The starting design was a minibinder of 79 residues, with two helices, directed at a DUF4304 domain-containing protein from Phytoactinopolyspora alkaliphila.

Starting binder: DYELLQMLIARRRQIRQNEIEDVQLILADLARKLTQAQNDGDPKAADKYRREYEKAYRYFQPYLAQVAVAYAPDDEELQ

Target: MTDGIELVDEELARELIAQGYEKTGRHASKGFGDEVTCYSFMHVSVRVVRDRGQWFFEASPTNGVDWFDADLWHACLTNETPPVEPRASAAQAHLLTNDLADLTETAQEAPMATVERLRSLRRARSQQRIGLDVGEDNS

Predicted complex (target, then binder):
């Protein structure tokens, strides 16, 4: 039986290629299962990471300098608050796949503004996780 | 694989740095709100922000202890 992550990873890879991304590298450990696969399109980067048994789906609007997870990207693109608890890895992969066109356009049009928005969302998520009052605009 | 290990180490390091930066900004914001509440003569708001500051500090203590070990002698600040 194929792991659901493998099927979702293949879907993301196909969508990346379809949208003009190039696979810039893949590094996988023999015997441990850890890996990193990277894709780039202009200054936008995507990486798929397996680290100590966990999968991560991340994108950078700044050519691999600043990385943000799929939950933050989705919140940014939909002007919503990110979930307090991370979505399951397969769900994050689906989000990144479905968001890819909008993510790419947003990152290309305004990379630094996008970074600032994503950082603000990440802080708000942290505040929610510890139960602080979120909603004061203090950018 | 040497390249893979370096990539994973760099990612973990960046995540840690991002978390430290976010914690510092959260604490700074709460400290500002506490000062404003004190200046406004609003003891209920001041007590709220003091409690939130302490809650945030305790919640992020593993990251702050890492910074505190770098600056202070071996004193168990996490006790």

The binder's first helix spanned two patches. On the target's strands and adjoining loops, binder L4, M7 and L8 covered the surface around H27, D34 and V36. Binder R11 lay against target R47, V49 and F56 and formed a salt bridge with target E58, while binder R12 paired with target D51. Farther along, binder D22, L25 and I26 met a target helix at R122, R123 and Q127. The binder's second helix reached target I130, L132 and D133.

All structures and outcomes here were computed rather than measured, with each effect drawn from a comparison of predicted interfaces. Each step altered the incumbent, the best design up to that point.

## Step 1: positions 8, 26 and 56

With L8→M, I26→A and A56→N in the variant, the incumbent remained the better predicted binder. M8 kept the leucine's contacts and added target V49, but the small A26 scarcely reached target Q127. The binder shifted, and its E52 and Y59 came away from target L132 and I130. That lost packing may have outweighed the gains, though no single substitution could be blamed.

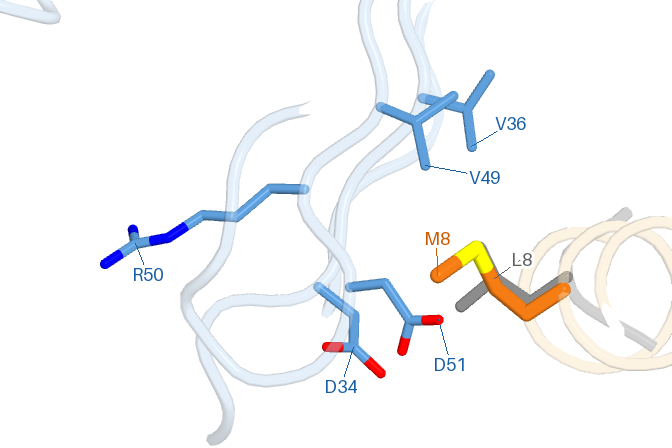
L8→M beside target D34, V49 and D51, with the old side chain gray, the new one orange and target residues blue. Dashes in these pictures mark polar contacts in a single prediction; only those that persist from model to model count as bonds in the text.

## Step 2: position 74

When D74→E was introduced, the modelled complex was essentially no different, and the starting design stayed. Neither acid made lasting contact with the target from this site late in the second helix.

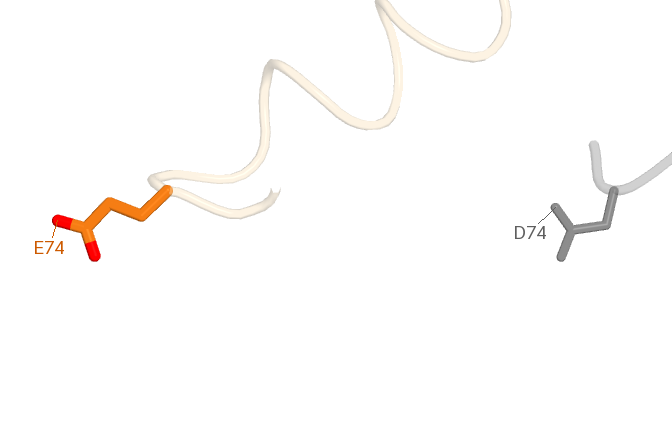
D74→E, with the old binder laid onto the new pose and no target residue near enough to draw.

## Step 3: position 62

As a variant of the incumbent, P62→A was a stronger predicted binder, and it was carried forward. Neither residue engaged the target. Elsewhere, binder E19 gained a hydrogen bond to target S126 and a salt bridge with target R129, and binder I26 settled against S126, although binder F60 left target I130. Proline disrupts helical hydrogen bonding, so removing it from the second helix plausibly let the binder sit better.

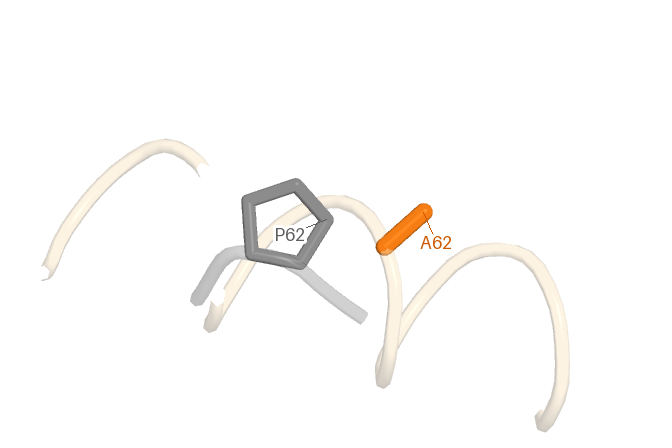
P62→A, with no target residue close enough to show.

## Step 4: positions 3, 11 and 55

Against E3→H, R11→E and K55→H, the incumbent was predicted to be by far the better binder. The variant could not be placed reliably, so its contacts were unknown. Previously, E3 had only grazed target H27, R11 had paired with target E58, and K55 had lain along target I130 to L132, hydrogen bonding to the G131 backbone. Repulsion between the new E11 and target E58 was one possible cause, and loss of the lysine's reach another.

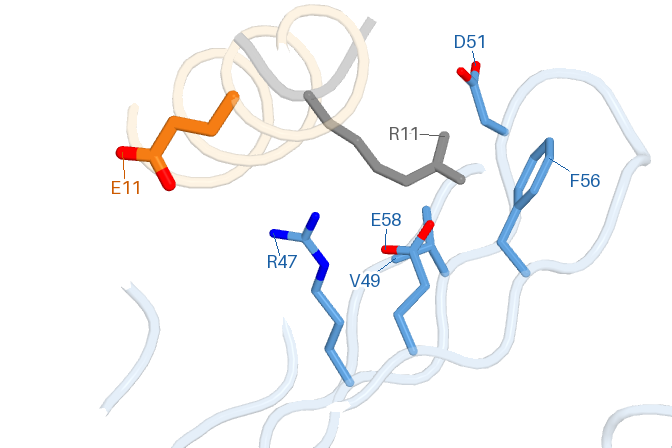
R11→E with target R47, V49, F56 and E58.

## Step 5: positions 8, 19 and 26

When L8→F, E19→D and I26→N were introduced, the predicted complex was weaker, and they were dropped. F8 spread onto target V36, V49 and R50, and N26 hydrogen bonded to target Q127. D19, however, lost the glutamate's bonds to target S126 and R129. The charge was unchanged, which suggested that length mattered at 19, though that substitution was not tested alone.

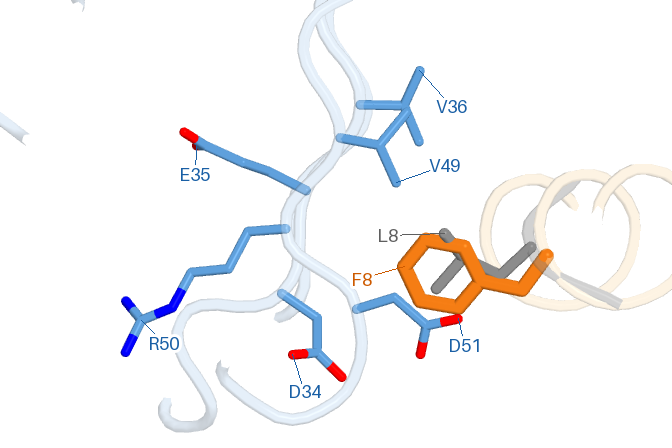
L8→F among target D34, V36, V49, R50 and D51.

## Step 6: position 43

The P43→A variant was predicted to bind about as effectively as the incumbent and was not kept. This second-helix position stayed off the interface, while binder I26 lost its contact with target S126. Removing a proline was evidently no general route to improvement.

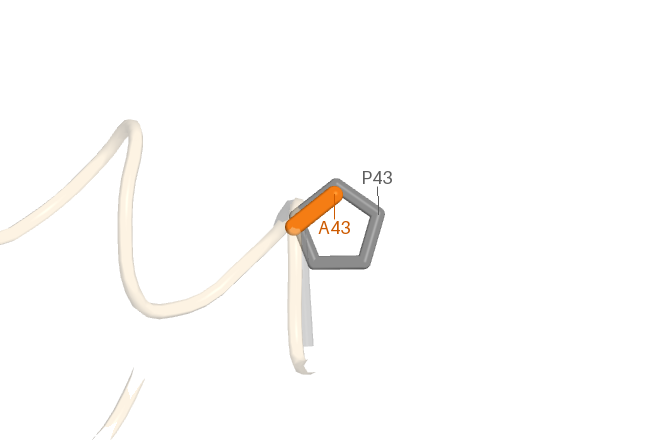
P43→A, with no target residue within drawing distance.

## Step 7: position 22

D22→L left the incumbent as the better predicted binder. The aspartate, on the first helix, had formed a salt bridge with target R122, whereas leucine could only rest against R122 and R123. Binder N18, L25 and I26 also lost contacts with that target helix. A new salt bridge from binder D29 to target R123 apparently did not compensate, suggesting that this arginine-rich spot suited an acid at 22.

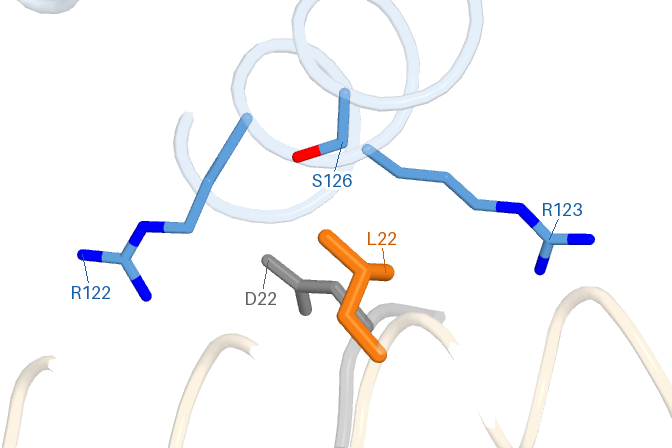
D22→L facing target R122, R123 and S126.

## Step 8: positions 11, 52 and 59

When R11→E, E52→Y and Y59→E were introduced, the computed complex was far weaker, with no dependable placement, and the set was discarded. An acid again replaced the partner of target E58. On the second helix, E52 had held target L132 and the D133 backbone, and Y59 had covered target R129 and I130. Both patches could therefore have suffered.

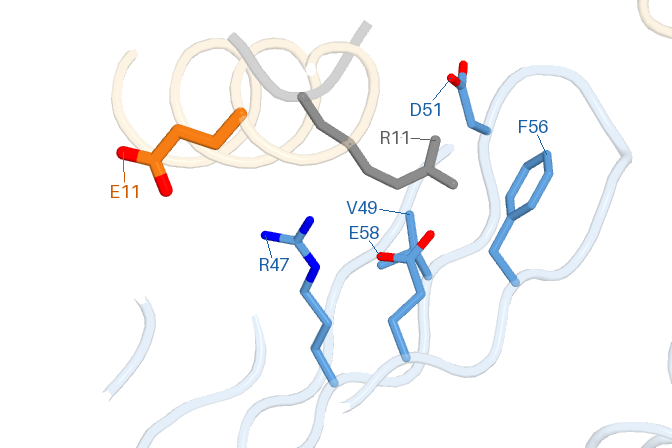
R11→E near target R47, D51, F56 and E58.

## Step 9: positions 12, 49 and 77

The variant carrying R12→M, Y49→D and E77→Q was a much weaker binder in prediction and was set aside. Uncharged M12 lost the arginine's salt bridge with target D51 and its contact with target R52. The other two positions had only brushed the target and now made no stable contact. The binder moved, taking its L4 off target H27, A28 and S29. Losing R12 was the likeliest trigger, though it was not isolated.

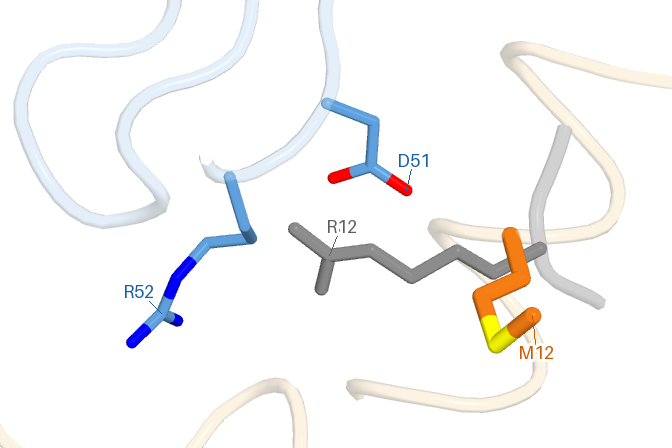
R12→M beside target D51 and R52.

## Step 10: position 77

With E77→L, the incumbent was roughly matched in predicted binding and kept its place. The glutamate, near the binder's C-terminus, had just grazed target R52, and leucine found no lasting partner. That marginal contact seemed dispensable.

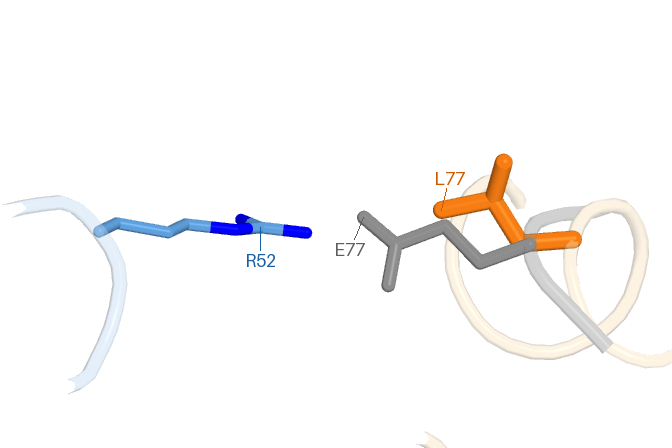
E77→L with target R52.

## Step 11: positions 26, 30 and 52

When I26→V, L30→P and E52→Y were introduced, the modelled complex was far weaker, and none was retained. V26 lay against target Q127 and I130, P30 lost a faint contact with target L132, and Y52 engaged target E136 in place of L132 and D133. Binder K55 and A56 left target I130, and binder E19 lost its bond to target S126. Proline may have distorted the first helix, but its effect could not be separated from the others.

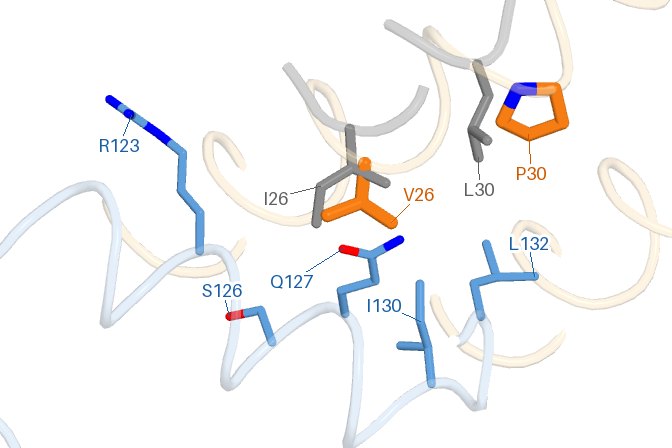
I26→V and L30→P with target S126, Q127, I130 and L132.

## Step 12: position 48

As a variant of the incumbent, K48→L was an about equally effective predicted binder and was not adopted. The lysine's salt bridges with target D133 and D137 gave way to a glancing contact with target V134, which binder E52 now also reached. Exposed charge pairs compete with water, so these may have contributed little, or the new contacts may have offset their loss.

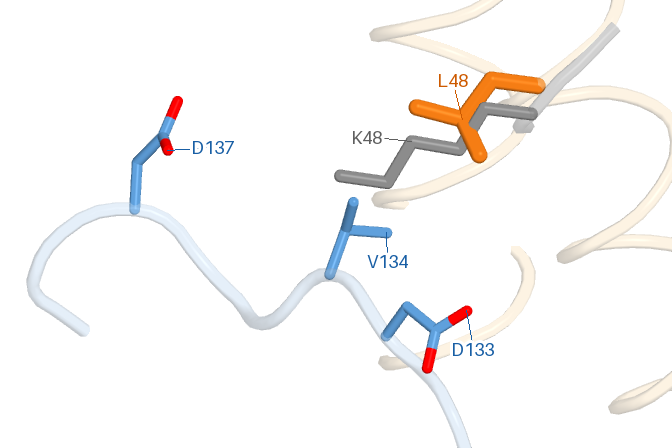
K48→L near target D133, V134 and D137.

## Step 13: positions 3, 8 and 77

E3→L, L8→Y and E77→Q left the incumbent far ahead in predicted binding. None of the new residues held onto the target, whereas L8 had rested on target D34 and D51. The binder slid, its L4 leaving target H27 to S29 and its R16 pairing with target D51. A bulky, hydroxyl-bearing ring may have fitted poorly at 8, although the other substitutions could have contributed.

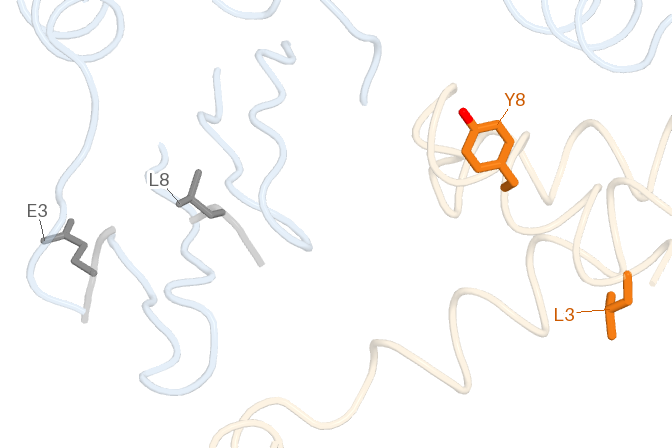
L8→Y and E3→L, with the old binder laid onto the new pose and no target residue near enough to draw.

## Step 14: positions 71, 73 and 74

When Y71→D, P73→E and D74→E were introduced, the predicted complex was tighter, and this became the incumbent. None of these positions made steady target contact before or after, so the contacts did not explain the gain. Added negative charge or a more regular end to the second helix might have helped. D74→E alone had made little difference in step 2, pointing tentatively to the other two or to the combination.

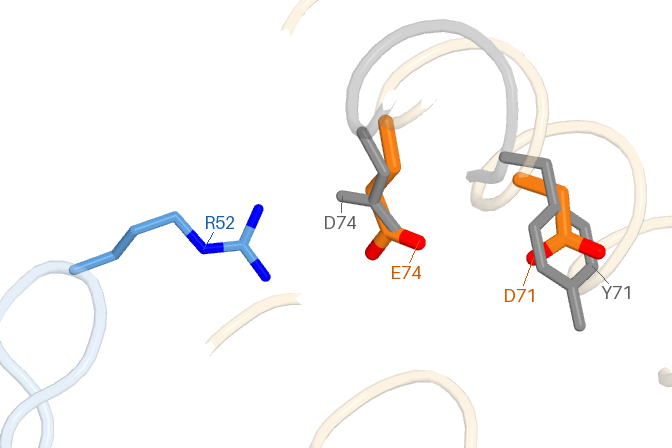
D74→E and Y71→D with target R52.

## Step 15: positions 11, 22 and 56

The R11→Q, D22→E and A56→Q variant was a weaker predicted binder and went no further. Each new residue found partners: Q11 hydrogen bonded to target E58, E22 paired with target R122 and R123, and Q56 bonded to the backbone of target Q127. Meanwhile, binder K48 and E52 lost contacts with the target loop at L132 and D133. The longer side chains at 22 and 56 may have altered how the second helix met that loop.

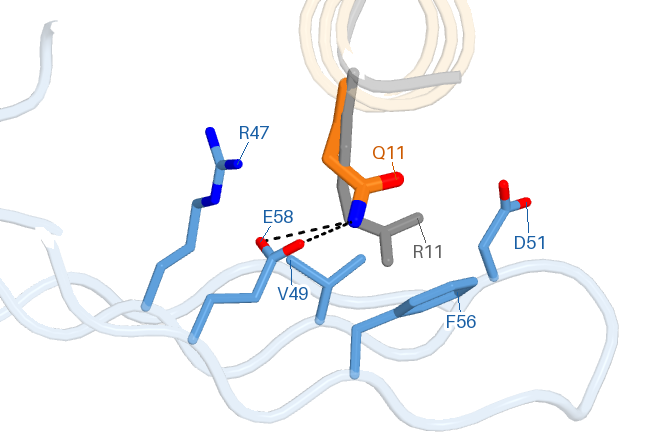
R11→Q among target R47, V49, F56 and E58.

## Step 16: position 8

With L8→I, the incumbent was about equalled in predicted binding and was retained. Isoleucine lay against target D34 and D51 just as leucine had, suggesting that the site accepted different branching in a hydrophobic side chain of the same size.

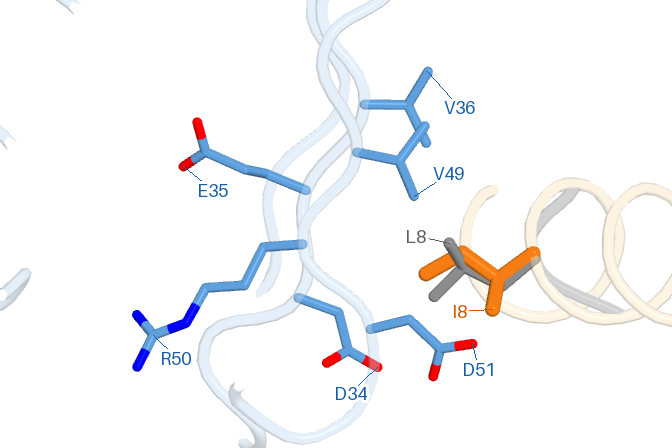
L8→I beside target D34, V36, V49 and D51.

## Step 17: position 11

When R11→I was introduced, the computed complex was about as tight as before, so arginine stayed. Isoleucine gave up the salt bridge with target E58 but still covered target R47, V49 and F56, and binder I15 joined it on F56. Hydrophobic packing, with relief from the positive charge beside R47, plausibly balanced the loss. Positive charge thus appeared optional at 11.

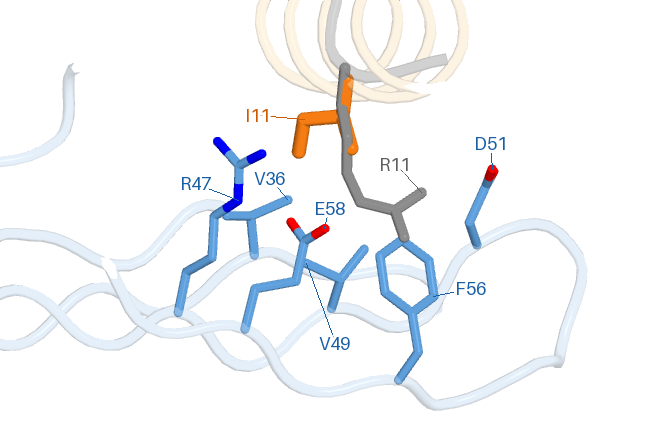
R11→I against target R47, V49, F56 and E58.

## Step 18: position 25

As a variant of the incumbent, L25→S was expected to bind about equally well and was not taken up. Leucine had leaned on target R123, whereas serine hydrogen bonded to it through both side chain and backbone, and binder D29 added a salt bridge to it. Arginine offers a hydrocarbon stem and a polar tip, which may be why either residue served.

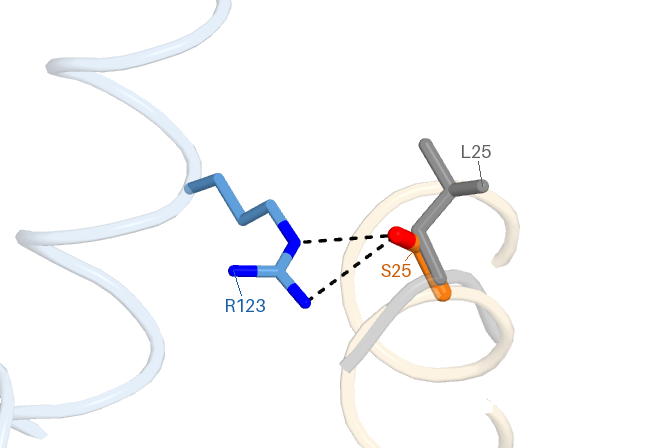
L25→S next to target R123.

## The resulting design

The best design came from step 14 and carried P62→A, Y71→D, P73→E and D74→E. It was predicted to bind far better than the start, with a confidently modelled interface, although none of these substitutions made steady contact with the target.

Final binder: DYELLQMLIARRRQIRQNEIEDVQLILADLARKLTQAQNDGDPKAADKYRREYEKAYRYFQAYLAQVAVADAEEDEELQ

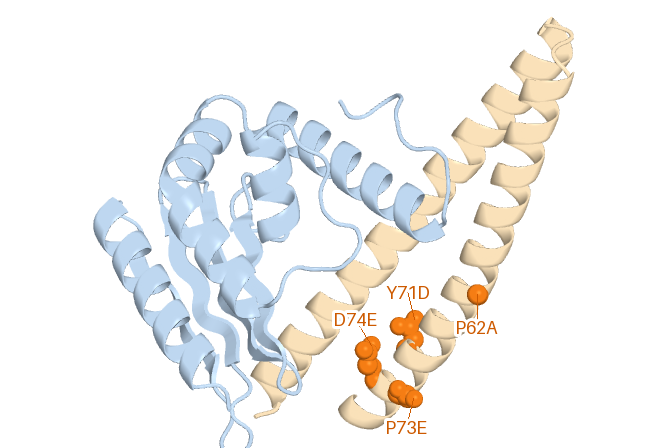
The whole final complex, with the target pale blue, the binder pale orange and side chains that differ from the start as orange spheres.

## What the predictions favored

On the target's strands, the predictions favored a hydrophobic binder face of L4, M7 and leucine or isoleucine at 8, though 4 and 7 were never varied. Position 11 accepted arginine or isoleucine, both able to cover target V49 and F56, and binder R12 supplied a positive partner for target D51.

Along the target's helix, they favored an acid at binder 22 opposite target R122, the best isolated preference at the interface. Combined substitutions suggested keeping binder E19 for target S126 and R129, binder I26 for target Q127, and binder E52, K55 and Y59 around target I130 to D133. Binder positions 25, 43, 48 and 77 tolerated the single substitutions tried. Away from the interface, alanine at 62 and a more acidic tail without P73 were preferred.

The predictions argued against leucine at binder 22 and, less certainly because these came in groups, against glutamate at 11, loss of R12, methionine or aromatic rings at 8, smaller side chains at 19 or 26, and proline at 30.